User: The target is a RidA family protein from Actinomycetota.

Target sequence: MNNRNHIEHVAHVDGVERSYVAATTLGDLVFPCGQIPMLPDGSIPEDITSQTKVCLDNLEKTLLRCGSGLDRILQITVYLAEKEEFEAYDLAWRERFAGMPRPPRTSIFVADFRGAKRIEISAIAVREQGME

Starting minibinder: MRQYRRVFLRLAPDDDDPDDIREVEFIVGFERDADGKPVVKYVVPLEHVSPSALERAAEKLQKYVEREFG

Backbone model:
């Protein structure tokens, strides 16, 4: 059992300098940073469907590094640029979580984002995912 | 169904120091395609690696999953 008072800071591994860490953990709880739809080459897809998929892939990668996974999310908040993109975003979401529990989700429309992103995801998860 | 394994690879993580070869831990996520062949979907390094090192790791990890789970 992890020490409940132990806080670990998880560094980014993509070589991009940021003013925040990739995640913190407190015992078994995992708090990743906001996930954006950036591909490994630094680009962001144009359409909301692709951006949703990439954002969820990036969330999963960060959770895996923390000993967690998409099936261990306790709460998730989604920030969206446009109301008209909701259906495409939601369809991609449902496809990605097909065959697993769908986490509790809040979707909120924001005034604006920096750059080309149209979605950002914040989550809280729990570690102890089996890697064997 | 996607499966995950923790794998250590010996590689140089930094292109600027190609002689710094060390063990780097990865999580490889893979699924079976329509023919039942294991195909890598994720390569997740647990420390920073350059884009070129990540590509080399992905090639090695694809061979690994084919050997172990093919």
């Amino acid at each position: 059992m992890n020490n409940r008072n132990h806080i670990e800071h998880v560094a980014h591994v993509d070589g991009v300098e940021r003013s925040y860490v990739a995640a913190t953990t407190l015992g078994d709880l995992v708090f990743p940073c906001g996930q954006i739809p950036m591909l490994p080459d630094g680009s962001i897809p144009e359409d909301i469907t692709s951006q949703t998929k990439v954002c969820l892939d990036n969330l999963e990668k960060t959770l895996l590094r923390c000993g967690s996974g998409l099936d261990r999310i306790l709460q998730i908040t989604v920030y969206l640029a446009e109301k008209e993109e909701f259906e495409a975003y939601d369809l991609a979401w449902r496809e990605r979580f097909a065959g697993m529990p769908r986490p509790p989700r809040t979707s909120i429309f924001v005034a604006d984002f920096r750059g080309a992103k149209r979605i950002e995801i914040s989550a809280i998860a729990v570690r102890e995912q089996g890697m064997e | 169904m996607r499966q995950y394994r923790r794998v250590f690879l010996r590689l140089a993580p930094d292109d600027d120091d190609p002689d710094d070869i060390r063990e780097v831990e990865f999580i490889v996520g893979f699924e079976r395609d329509a023919d039942g062949k294991p195909v890598v979907k994720y390569v997740v390094p647990l420390e920073h690696v350059s884009p070129s090192a990540l590509e080399r790791a992905a090639e090695k990890l694809q061979k690994y999953v084919e050997r172990e789970f093919g």

Reply: Every structure and every effect on binding described here comes from computation, not from measurement.

User: What does P45->Y/H48->Y do to the binder?

Reply: The pair is expected to hurt. Both changes put tyrosines into loop positions, but the binder has no reliable placement on the target before or after, so contacts cannot explain the decline. The starting design remains the template, the best design so far, on which the next step builds.

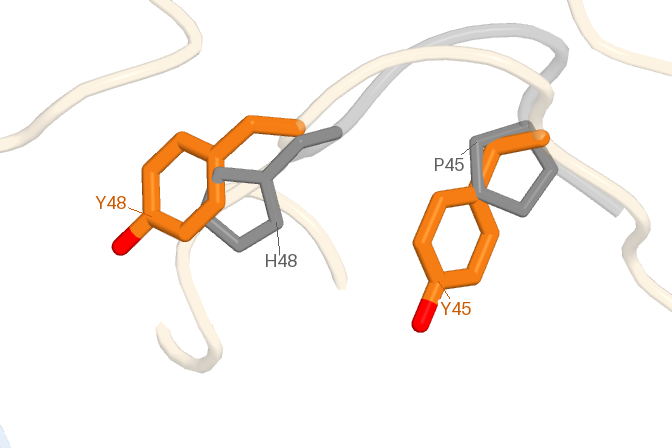
P45->Y/H48->Y, with the old binder overlaid on the new pose, old side chains gray and new ones orange; target residues, blue in close-ups, are too distant to appear. These views use one predicted model apiece and draw its polar contacts as dashes; the text goes by what most predictions agree on, which may be fewer bonds.

User: What about G29->A/P45->Y?

Reply: This combination is predicted to boost binding, and it becomes the template. The binder now settles into a defined position, with Y45 against the target's V13. A29, in the second strand, makes no consistent target contact, though replacing a flexible glycine might steady the fold. This step cannot separate the two contributions.

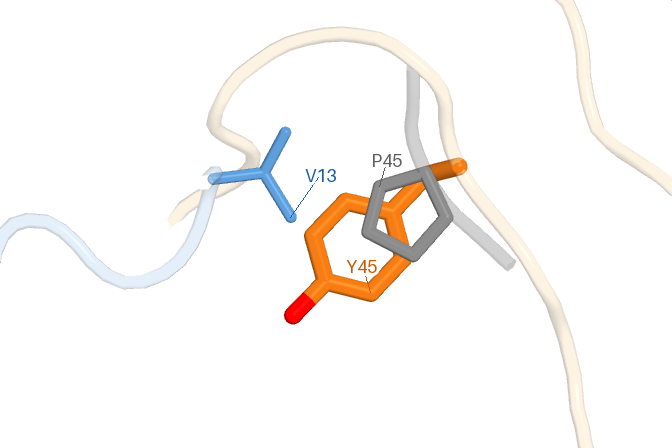
P45->Y beside the target's V13.

User: And Y42->F, in the third strand?

Reply: It is predicted to strengthen binding and is carried forward. Y42 lies against the target's helical residues D57, E60 and K61, and hydrogen bonds to E60. Phenylalanine gives up that bond but keeps all three neighbors and adds L64. Nonpolar contact with the leucine seems worth more here than the hydroxyl.

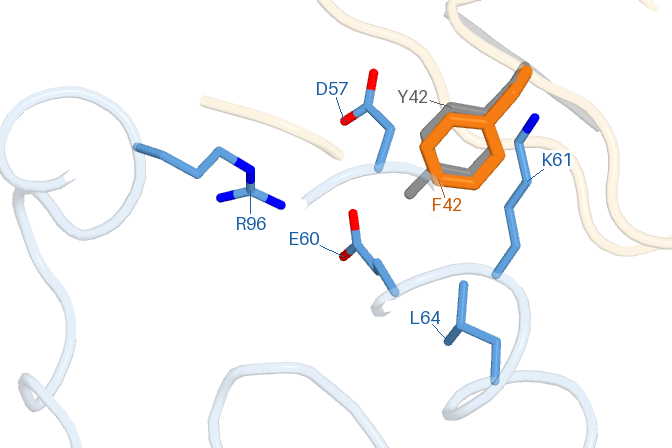
Y42->F with the target's D57, E60, K61, L64 and R96.

User: How does the loop change L46->G fare?

Reply: It is predicted to weaken binding sharply, so leucine stays. L46 rests against the target's R65, and with glycine the binder has no dependable placement. Glycine removes the side chain and loosens the backbone, either of which could be responsible.

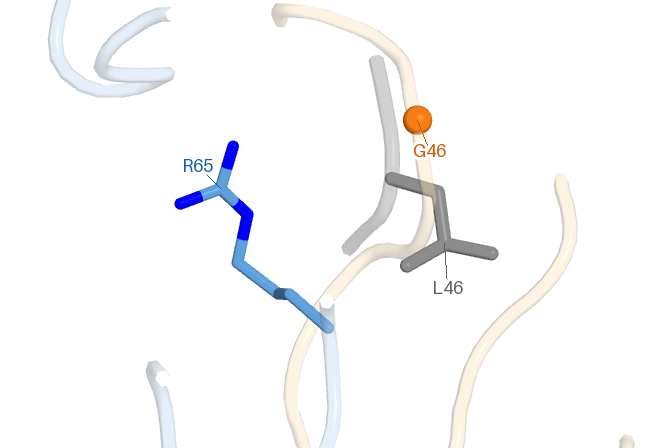
L46->G near the target's R65, overlaid on the earlier design's pose.

User: What happens with R2->K/V44->N?

Reply: Together they are expected to hurt badly, and neither is kept. The binder's R2, in a loop, forms salt bridges with the target's D57 and E60 and touches its R96 despite their like charges. V44, in the third strand, sits against the target's K61, L64 and R65. Lysine keeps the charge with less reach, while asparagine puts a polar group in a largely nonpolar contact. The docking becomes uncertain, and either change could be the cause.

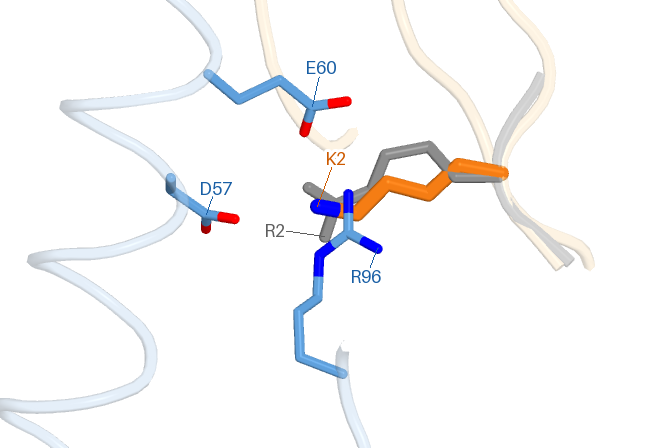
R2->K with the target's D57, E60 and R96, superimposed on the earlier design's pose.

User: What does F42->H do?

Reply: A large loss of binding is predicted, and the template stands. F42's contacts with the target's D57, E60, K61 and L64 give way to an unresolved placement. Histidine is aromatic but smaller and more polar, so a ring alone appears insufficient.

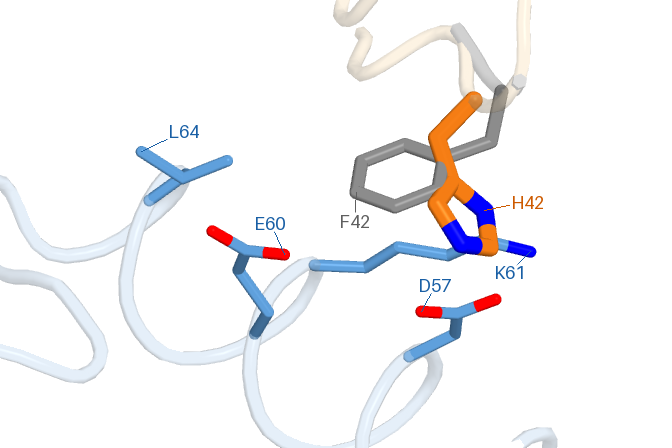
F42->H among the target's D57, E60, K61 and L64, shown on the earlier design's pose.

User: And I27->V, in the second strand?

Reply: That change is predicted to diminish binding, so it is dropped. I27 only grazes the target's L64, and valine, one carbon shorter, keeps no regular contact. Such a faint touch explains little, and packing within the binder may also matter.

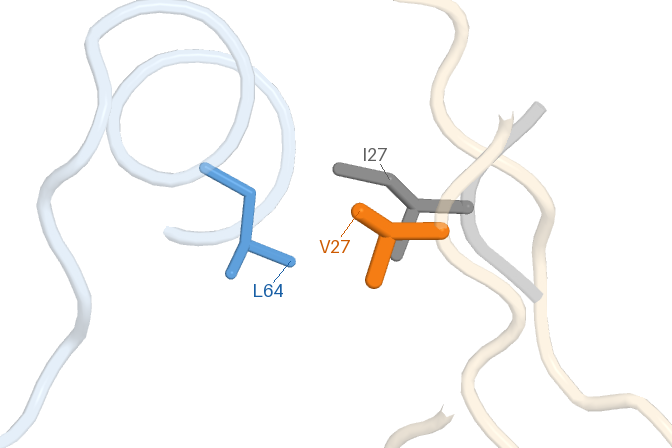
I27->V near the target's L64.

User: How about F42->D?

Reply: It is expected to hurt severely and is set aside. The binder loses its defined position. Aspartate removes the ring that covers the target's L64 and would bring a negative charge near its D57 and E60, a plausible double penalty.

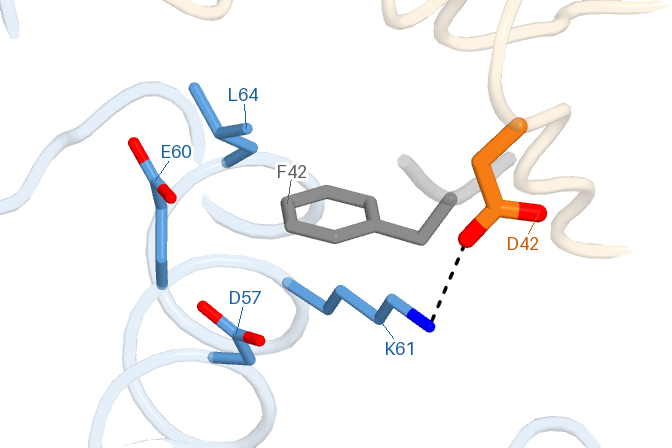
F42->D with the target's D57, E60, K61 and L64.

User: What is the effect of R2->Q?

Reply: Binding is predicted to weaken greatly, with no trustworthy arrangement of the complex, so arginine stays. Glutamine can hydrogen bond but cannot form salt bridges with the target's D57 and E60. Easing the repulsion from its R96 apparently does not compensate.

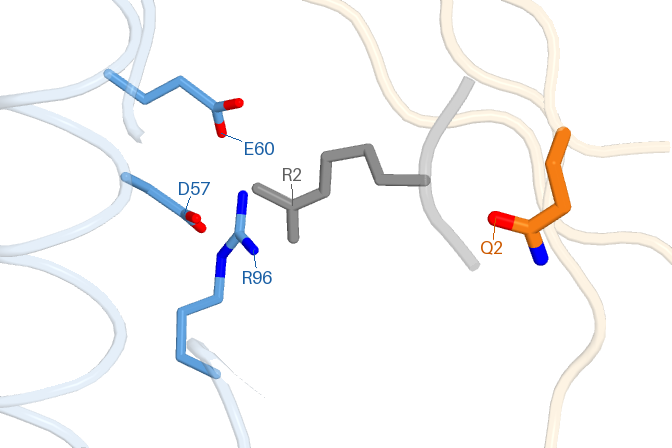
R2->Q by the target's D57, E60 and R96, overlaid on the earlier design's pose.

User: And R2->A?

Reply: This too is predicted to diminish binding steeply and is discarded. Alanine has neither the charge nor the length to engage the target's acidic pair, and the docking is again unsettled. Alongside the glutamine result, this suggests that R2 is an anchor.

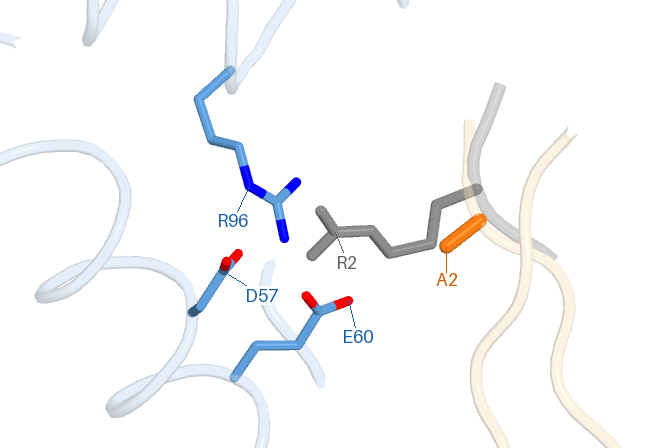
R2->A with the target's D57, E60 and R96.

User: What comes of F42->N/L46->Y?

Reply: The pair is expected to hurt heavily, leaving the template as it is. F42's contacts along the target helix and L46's contact with R65 are replaced by no clear binding mode. Asparagine fits the pattern of polar residues faring poorly at 42, but the tyrosine's own effect is unknown.

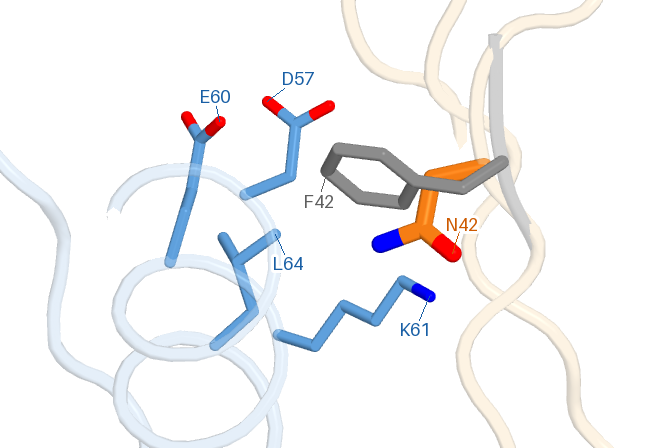
F42->N with the target's D57, E60, K61 and L64, placed on the earlier design's pose.

User: What about R2->F/V44->I?

Reply: These are predicted to weaken binding drastically, and neither is retained. The binder cannot be placed with confidence. Phenylalanine cannot make R2's salt bridges, while isoleucine would add bulk against the target's K61, L64 and R65. Losing arginine is costly enough in other steps that this says little about isoleucine.

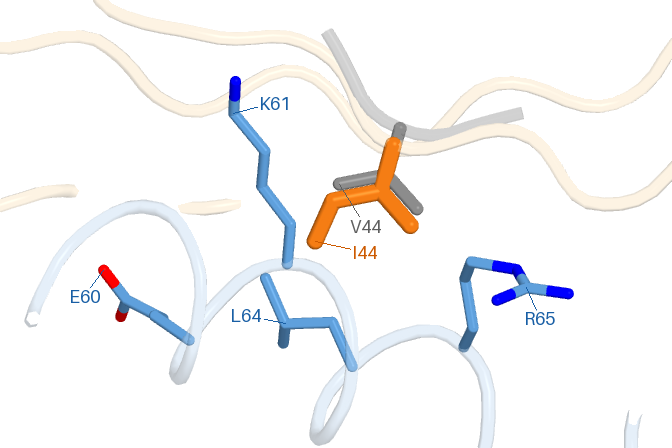
V44->I near the target's E60, K61, L64 and R65, superimposed on the earlier design's pose.

User: How does Y45->V compare?

Reply: Predicted binding is about unchanged, and the template keeps tyrosine. Y45 leans on the target's V13, whereas valine just brushes R65. The binder's L46 also loses its contact with R65, and its H48 loses a hydrogen bond to the V13 backbone. The contacts do not explain why these losses cost so little.

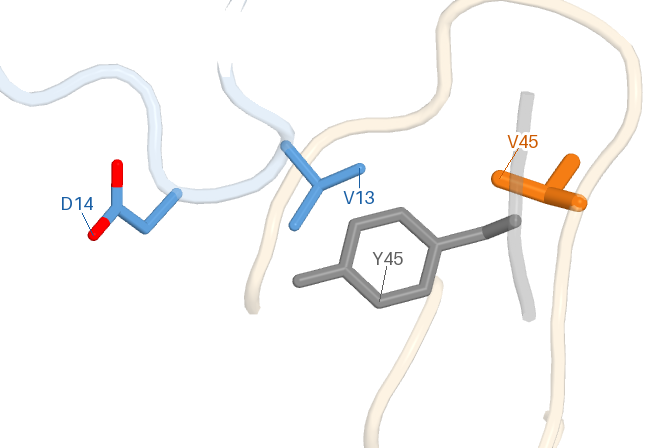
Y45->V with the target's V13 and D14.

User: And L46->F?

Reply: It is predicted to boost binding and joins the template. Both residues lie against the target's R65, so the gain probably reflects a better contact with the same partner. A flat aromatic ring offers arginine a broader surface and can attract its positive charge.

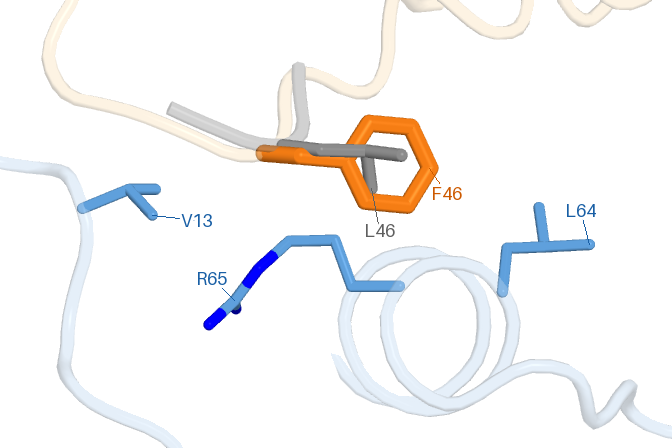
L46->F near the target's V13, L64 and R65.

User: What does F42->Q do?

Reply: It is expected to hurt a great deal, so phenylalanine remains. The contacts with the target's D57, E60, K61 and L64 give way to an uncertain placement. Despite the charged neighbors, this site seems to favor a broad nonpolar face, which can cover the leucine and the carbon stems of the charged side chains.

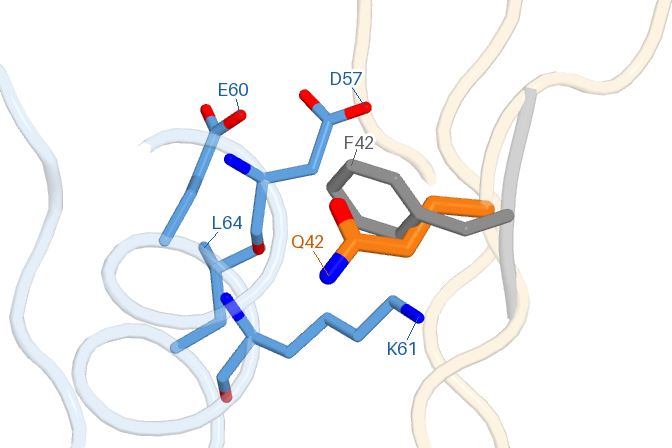
F42->Q among the target's D57, E60, K61 and L64, shown on the earlier design's pose.

User: How about Y45->S?

Reply: It is predicted to leave binding much the same and is not adopted. Serine only skims the target's V13 and R65, replacing tyrosine's firmer contact with V13. Meanwhile, the target's L64 gains contact with the binder's I27 and loses it with V44. With both valine and serine tolerated, the ring at 45 looks dispensable.

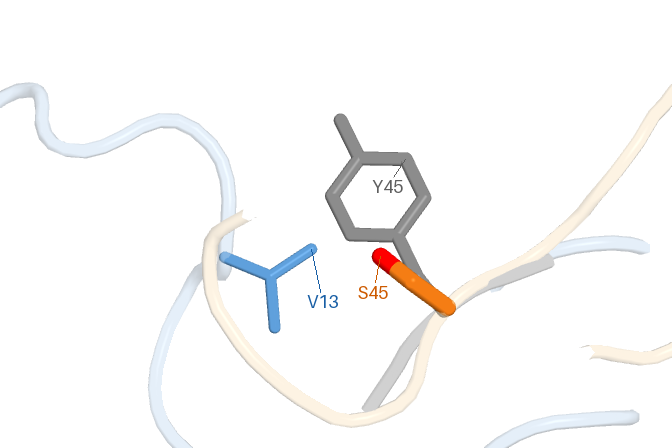
Y45->S beside the target's V13.

User: And H48->Y by itself?

Reply: This is predicted to strengthen binding, and it is kept. H48 hydrogen bonds to the backbone of the target's V13, while tyrosine instead lies across D14 and G15 in the same target loop. Glycine leaves the backbone exposed, which may suit a broad ring. The same change is part of the unfavorable first step, so its value seems to depend on the rest of the binder.

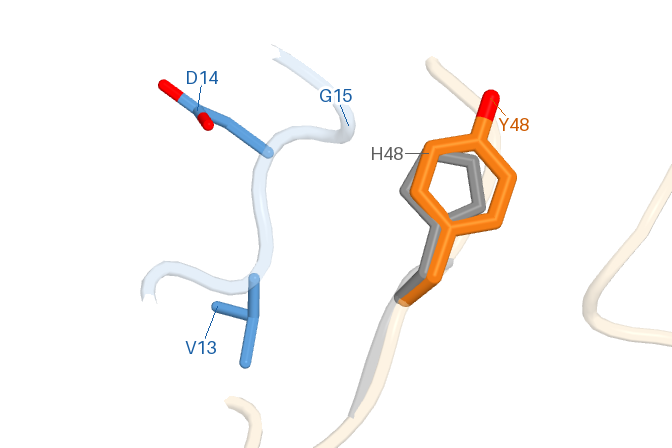
H48->Y with the target's V13, D14 and G15.

User: Which design is best overall, and what does this target want from a binder?

Reply: The best carries G29->A/Y42->F/P45->Y/L46->F/H48->Y. It is predicted to bind far better than the start, with a confidently modelled interface.

Final sequence: MRQYRRVFLRLAPDDDDPDDIREVEFIVAFERDADGKPVVKFVVYFEYVSPSALERAAEKLQKYVEREFG

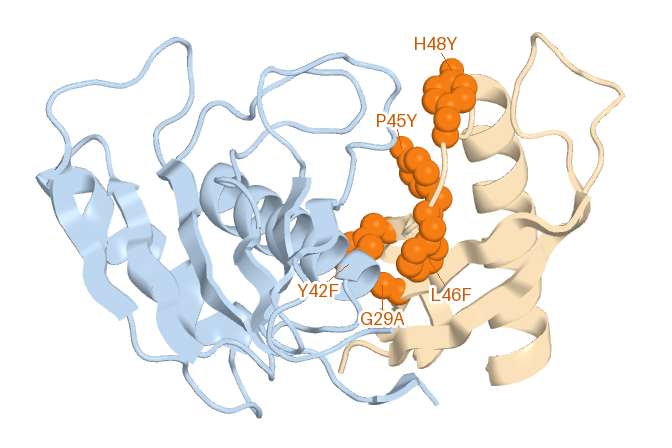
The whole final complex, with the target pale blue, the binder pale orange and side chains that differ from the start as orange spheres.

The predictions favor a binder that covers the target's helix from D57 to R65. They favor arginine at binder position 2, pairing with D57 and E60, and phenylalanine at 42, spanning D57, E60, K61 and L64. Beside them, the binder's V44 meets K61, L64 and R65, and its Y4 hydrogen bonds to E60 and touches L64, though neither is tested alone.

Further along the binder, they favor phenylalanine at 46 against R65 and tyrosine at 48 over D14 and G15. Position 45 is more permissive: its tyrosine touches V13, but smaller residues do about as well, and its hydrogen bond to R65 uses the backbone. At 27, isoleucine, which contacts the target's M131 in the final model, is preferred to valine.

The predictions argue against removing the positive charge at 2, placing histidine, aspartate or glutamine at 42, or cutting position 46 back to glycine.